Side-chain requirements of a minibinder against a Sphingobacteriaceae endonuclease domain-containing protein

The site on this endonuclease domain-containing protein from Sphingobacteriaceae posed a problem of mixed chemistry. Hydrophobic side chains and exposed backbone lay among arginines, lysines and a glutamate, so a binder had to cover nonpolar surface while compensating any polar groups that it removed from water.

Target sequence: MSSIIELCRLLRQRETPAEKVLWQYLRNRQLNNKKFLRQFPLCVQSTIKGNTYYIPDFYCAELKLVIEADGPIHLLKKEYDQNRDEVMKALGLTVLRFKNDEIISNTEAVLNTIMAHL

Starting sequence of the 92-residue minibinder: MVQTKLFAKYFIDLAGPDARPYIELADKAQTLEELEKVMDAFAKDMAKKPENRAKLLEALEIFEYFGEKTPVPEDEKEFFRKVAEIIKNLLQ

A model of the two together, with the target as the first chain:
């Protein structure tokens, strides 16, 4: 049984309001014909002891682009988020991080920032 | 092939609870050839029900995209292309 796939499924089912807002614009190749996957597991380290995974909120493989919608739990774990961003950057991933309030209250500006990377 | 196996399992999971036994089979695959056989069986099972046609069309689009666009080794790109061809043949 794959526990990482089960976790990704549960995260997709527990979509936050901010994730819902962004997904309505990212899904179905609506932004510059780019394919985004939500809650897709990335293997960021593979060792003899096992694999380490990060699960970005949204991921575009073509552009190596990760989009993160930061809720209250992310704000409480800023050190973890910074280390996570450094690991992803070392793998050649671009990480765009937005606060949930920003996504909901200023959606157009968030989308303009995302589109600048497409 | 860890990431490619994750992608296959992720996509099987998106098809819903009836497809979940194929996640375990994909997890056990040790070669791309074995994983391809799992995807073939999965796609054929989905094709048996007309209500799965929309999901198979979505899967076709994504495996074609990954076979072309994903920055992975060529043998893994070929895996995506082979899965896309399997689905395309089932949809005709």
């Amino acid at each position: 049984m794959s526990s990482i796939i089960e976790l990704c499924r549960l995260l997709r089912q527990r979509e936050t309001p901010a994730e819902k807002v962004l997904w309505q614009y990212l899904r179905n190749r609506q932004l510059n014909n780019k394919k985004f996957l939500r809650q897709f597991p990335l293997c960021v380290q593979s060792t003899i002891k096992g694999n380490t995974y990060y699960i970005p909120d949204f991921y575009c493989a073509e552009l190596k682009l990760v989009i993160e919608a930061d809720g209250p739990i992310h704000l409480l774990k800023k050190e973890y988020d910074q280390n996570r961003d450094e690991v992803m950057k070392a793998l050649g991933l671009t990480v765009l991080r937005f606060k949930n309030d920003e996504i909901i209250s200023n959606t157009e500006a968030v989308l303009n920032t995302i589109m600048a990377h497409l | 092939m860890v990431q490619t196996k994750l992608f296959a399992k992720y996509f099987i999971d998106l098809a819903g609870p009836d497809a979940r036994p194929y996640i375990e089979l994909a997890d056990k695959a040790q070669t791309l050839e074995e994983l391809e056989k799992v995807m073939d069986a999965f796609a054929k099972d989905m094709a048996k029900k007309p209500e799965n046609r929309a999901k198979l069309l979505e899967a076709l689009e994504i495996f074609e995209y990954f076979g072309e666009k994903t920055p992975v080794p060529e043998d893994e790109k070929e895996f995506f292309r082979k899965v896309a061809e399997i689905i395309k043949n089932l949809l005709q």

All structures and effects on binding were computed, not measured. At each step, one mutation was made in the running best, and the variant replaced it only if it ranked higher.

1. Mutating F to Q at position 11 was predicted to make binding much tighter. In helix 1, the phenylalanine had made no steady target contact, and the glutamine only grazed target L37, while binder P71 gained packing against target E62. These small changes did not explain so large an effect. Q11 was carried forward.

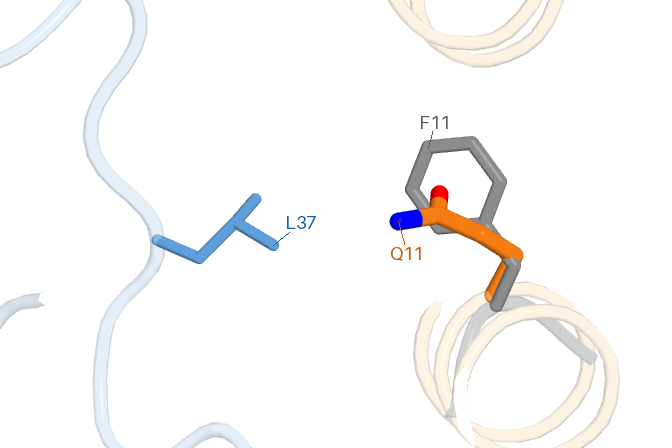
F to Q at position 11, with the old side chain in gray, the new one in orange and target L37 in blue. Throughout, dashed lines are the polar contacts of just the one model drawn; only those that persist from model to model count as bonds in the text.

2. Introduced into the running best, T to K at position 70 was a large setback for predicted binding. This loop position lost its slight contact with target A61. Binder Y10 and K69 also stopped packing against target L37 and E62, respectively, and binder Y65 lost its hydrogen bond to the target K35 backbone, suggesting a disturbance beyond the loop. T70 was retained.

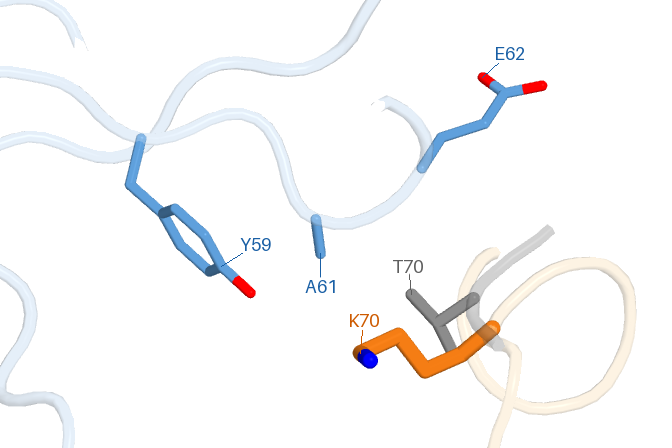
T to K at position 70, with target Y59, A61 and E62.

3. As modelled, I to E at position 62 was of little consequence for binding. In helix 4, packing against target K35 became a salt bridge. However, binder E61 lost its salt bridges to target R29 and K35, and binder Y65 its backbone hydrogen bond, so gains and losses may have cancelled. I62 stayed.

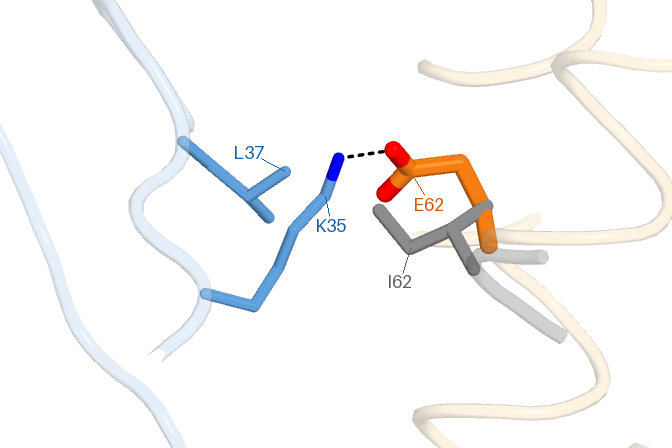
I to E at position 62, with target K35 and L37.

4. Changing D to M at position 27 was expected to weaken binding greatly. The variant could not be placed reliably on the target, although the helix 2 aspartate had made no steady contact with it at this stage. The contacts therefore offered no explanation, and D27 was kept.

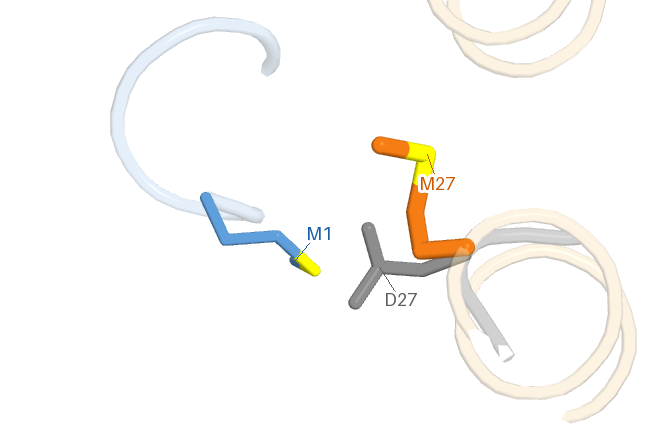
D to M at position 27, overlaid on the earlier design's pose, with target M1.

5. In helix 1, K to M at position 9 was an improvement in predicted binding. The lysine had packed against target I5 alone, whereas methionine also reached M1 and S2. Binder K5 and L6 gained contact with target M1, and binder I23 with target S2. A flexible, uncharged side chain probably helped the target's amino terminus settle against the binder. M9 joined the running best.

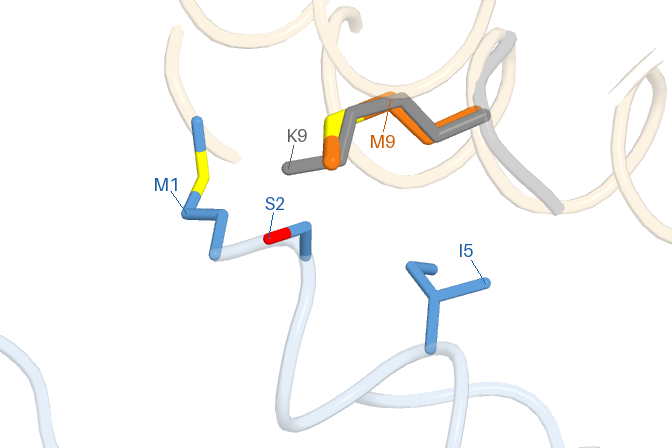
K to M at position 9, with target M1, S2 and I5.

6. By the calculations, Q to M at position 3 was a loss for binding. The helix 1 glutamine had hydrogen-bonded to the backbone of target P41 and C43. Methionine lay against target F40, L42 and C43 but could not replace those bonds, and binder L6 and F66 each lost some packing. This strand edge apparently favored a polar partner, and Q3 remained.

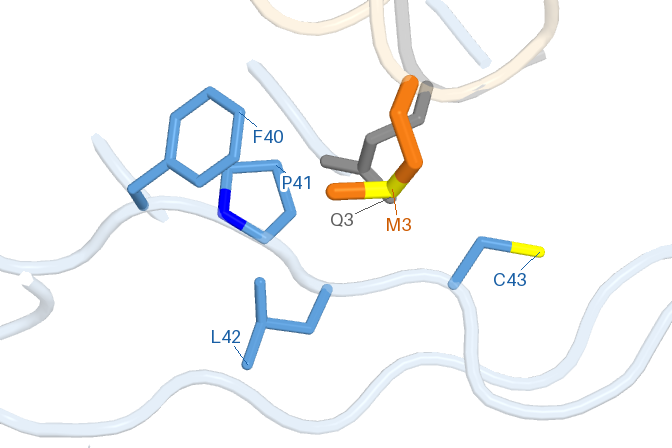
Q to M at position 3, with target F40, P41, L42 and C43.

7. Mutating F to Y at position 66 was predicted to tighten binding. The helix 4 ring stayed against target A61 but left target L37, which binder F7 now contacted. The added hydroxyl made no evident hydrogen bond to the target, so the benefit may have come from rearranged packing. Y66 was carried forward.

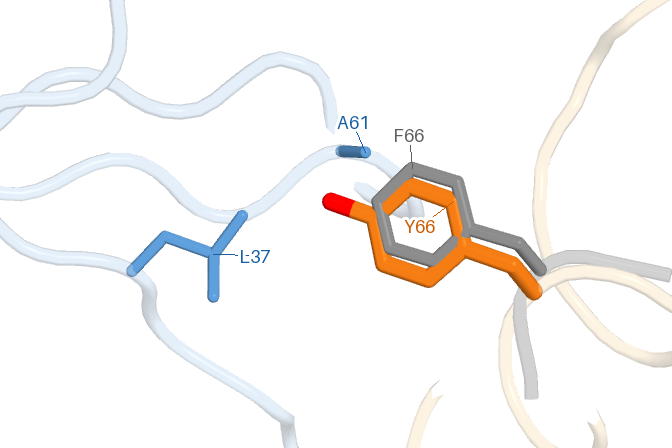
F to Y at position 66, with target L37 and A61.

8. Introduced into the loop after helix 4, P to M at position 71 was a setback for computed binding. Proline had rested against target E62 and K64, whereas methionine merely brushed K64. The proline ring restricts the backbone and may have held the loop in place. P71 was retained.

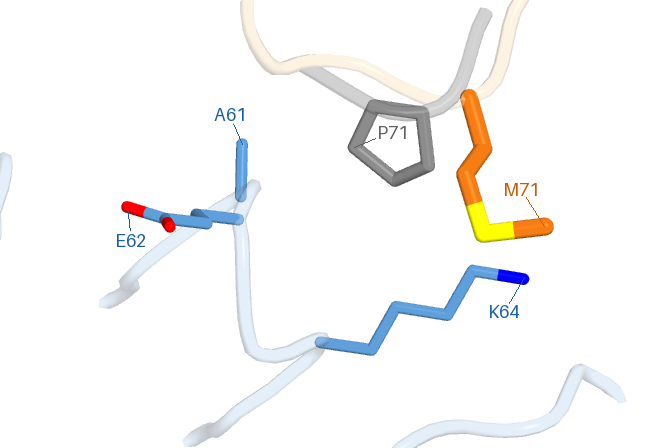
P to M at position 71, with target A61, E62 and K64.

9. As modelled, Y to R at position 66 was a loss for binding. Packing against target A61 gave way to glancing contact with A61 and L37, and binder I62 lost contact with target L37. Both aromatic residues had packed here, suggesting that this nonpolar patch suited a ring better than a flexible, charged chain. Y66 stayed.

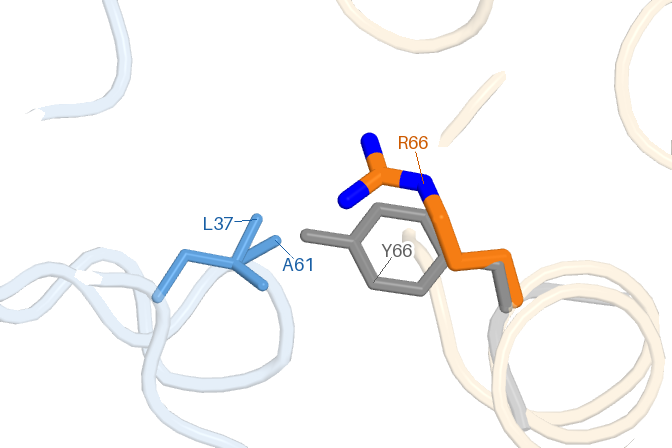
Y to R at position 66, with target L37 and A61.

10. Changing L to Y at position 6 was expected to weaken binding. From helix 1, tyrosine kept contact with target P41 and Y53 and added a hydrogen bond to Y53, but lost target M1. Binder K5, M9 and D27 also lost contacts with the target's amino terminus, which apparently outweighed the new bond. L6 was kept.

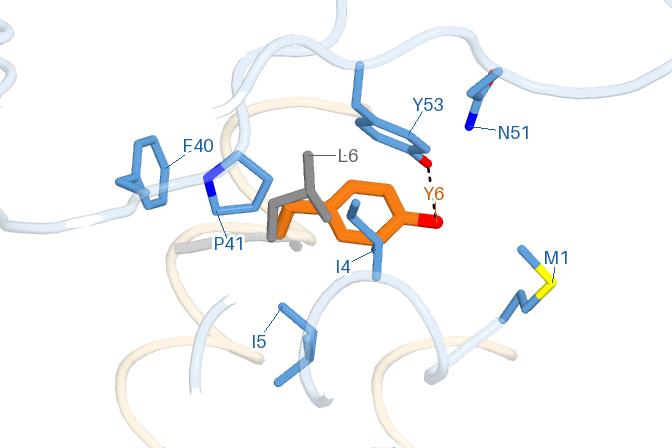
L to Y at position 6, with target residues including M1, P41 and Y53.

11. In helix 4, L to K at position 57 was a neutral change for predicted binding. Neither residue made steady contact with the target, which probably explained why the added charge was tolerated. The running best was unchanged.

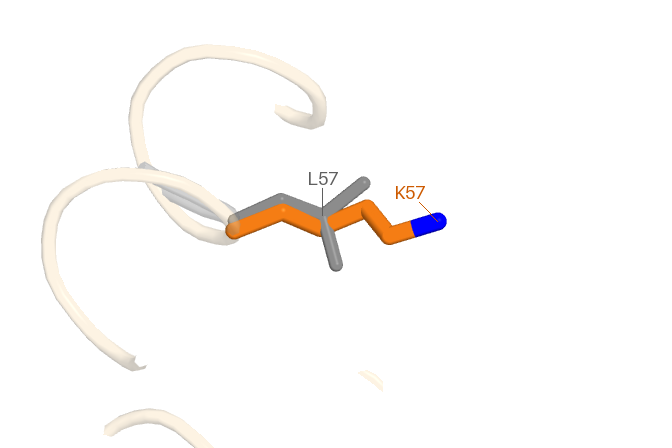
L to K at position 57, with no target residue near enough to be drawn.

12. By the calculations, L to F at position 6 was a loss for binding. Phenylalanine kept the leucine's partners and added target I4, I5 and F40. Other contacts formed too, but binder L14, E61 and I62 lost interactions with target R12, K35 and L37, respectively. As with tyrosine, a bulky ring may have shifted the fit elsewhere. L6 again remained.

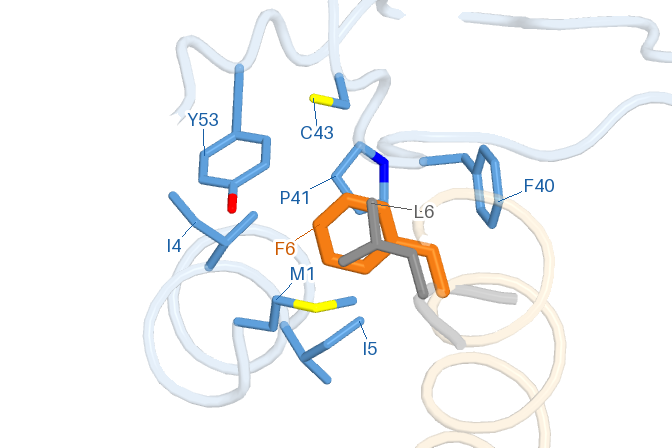
L to F at position 6, with target residues including I4, I5, F40 and Y53.

13. Mutating R to D at position 20 was predicted to leave binding about the same. The helix 2 arginine had lain against target R9 despite their like charges, and aspartate formed a salt bridge with it. Screening by water may have limited the value of this apparently better pairing. R20 was retained.

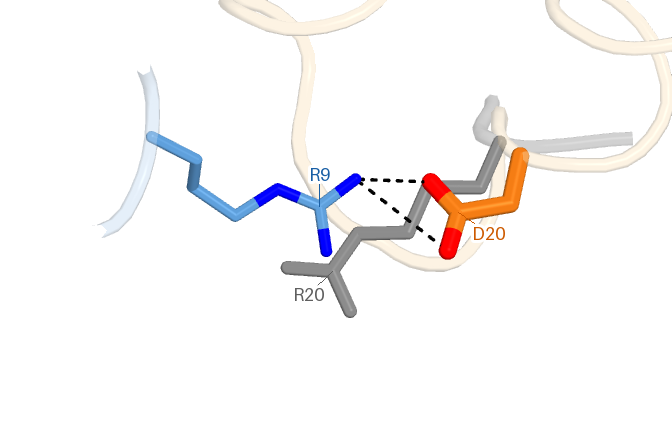
R to D at position 20, with target R9.

14. Introduced into the running best, M to W at position 9 was a large setback for computed binding. Tryptophan kept target I5 but lost M1 and S2, while binder K5 and L6 lost their packing on target M1, and binder D27 its hydrogen bond there. The rigid indole probably could not adapt to the terminus as methionine had. M9 stayed.

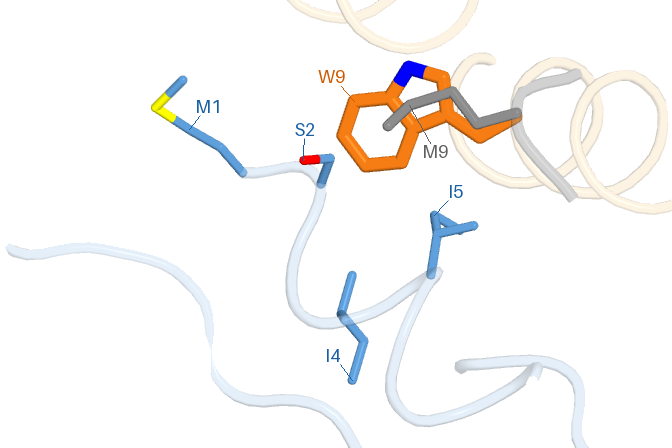
M to W at position 9, with target M1, S2, I4 and I5.

15. As modelled, F to M at position 7 was a loss for binding. The helix 1 phenylalanine had spanned target L37 and F40, whereas methionine reached only F40. Among several gains and losses elsewhere, binder I62 also left target L37, so poorer coverage of that leucine was a plausible cause. F7 was kept.

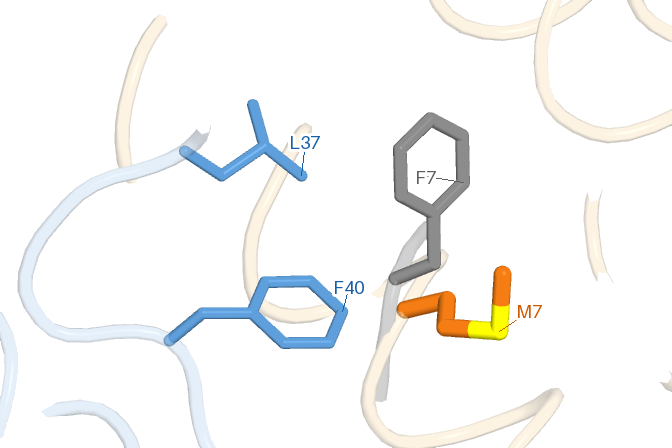
F to M at position 7, with target L37 and F40.

16. Changing F to W at position 7 was expected to make binding much weaker. Tryptophan likewise contacted only target F40. Binder I62 and Y10 lost target L37 and R12, respectively, and binder Y65 lost its hydrogen bond to the target K35 backbone. The position seemed to require the shape of phenylalanine as well as its hydrophobicity, and F7 remained.

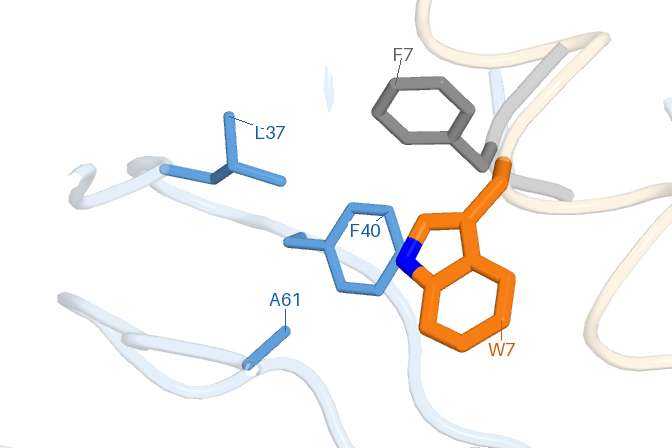
F to W at position 7, with target L37, F40 and A61.

17. In helix 2, R to Q at position 20 was a neutral change for predicted binding. Glutamine only skimmed target R9, against which arginine had packed, and binder L14 lost contact with target R12. Positive, negative and neutral residues had now ranked alike, implying that charge mattered little here. The running best was unchanged.

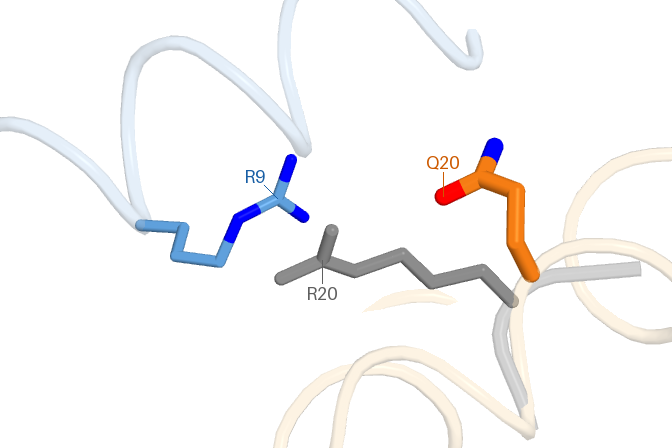
R to Q at position 20, with target R9.

18. By the calculations, D to A at position 13 was a large loss for binding. The helix 1 aspartate had packed against target I5 and R9 and formed salt bridges with R9 and R12. With alanine, no reliable bound arrangement emerged, suggesting that the carboxylate anchored the binder to these arginines. D13 was retained.

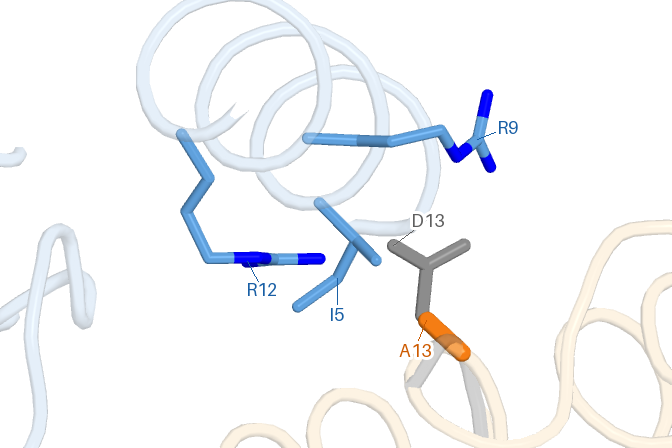
D to A at position 13, overlaid on the earlier design's pose, with target I5, R9 and R12.

The best design of the series was that of step 7, which combined F to Q at position 11, K to M at position 9 and F to Y at position 66. It ranked far above the start in predicted binding, and its interface was modelled with confidence.

Final sequence: MVQTKLFAMYQIDLAGPDARPYIELADKAQTLEELEKVMDAFAKDMAKKPENRAKLLEALEIFEYYGEKTPVPEDEKEFFRKVAEIIKNLLQ

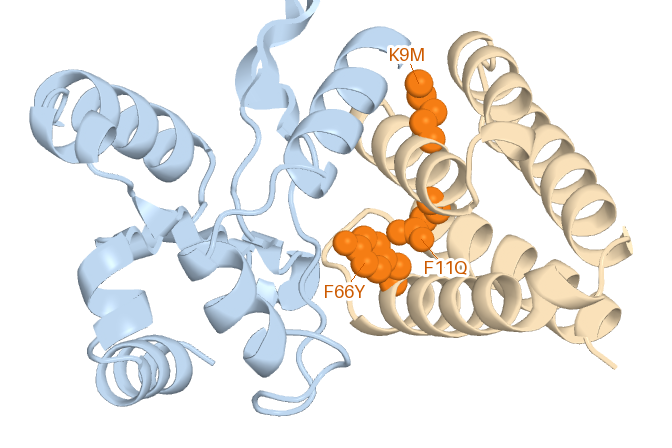
The whole final complex, with the target in pale blue, the binder in pale orange and the side chains that differ from the start as orange spheres.

Taken together, the predictions favored an interface carried mainly by helices 1 and 4. In helix 1, they favored an amide at position 3 for the target backbone, leucine at 6, phenylalanine at 7 across target L37 and F40, a flexible nonpolar methionine at 9 for the target's amino terminus, and aspartate at 13 for target R9 and R12. Further along, they favored tyrosine at 66 against target A61, followed by threonine at 70 and proline at 71. Glutamine at 11 and aspartate at 27 were strongly preferred for less evident reasons, although in the final model binder D27 hydrogen-bonded to the backbone of target M1 and S2. Binder Y10, E61 and Y65 also made polar contacts but were never varied.

Positions 20, 57 and 62 tolerated the substitutions tried, and new salt bridges at 20 and 62 brought no computed gain. The predictions disfavored aromatic rings at 6, tryptophan at 7 or 9, methionine at 3, 7 or 71, positive side chains at 66 or 70, and removal of the aspartate at 13 or 27.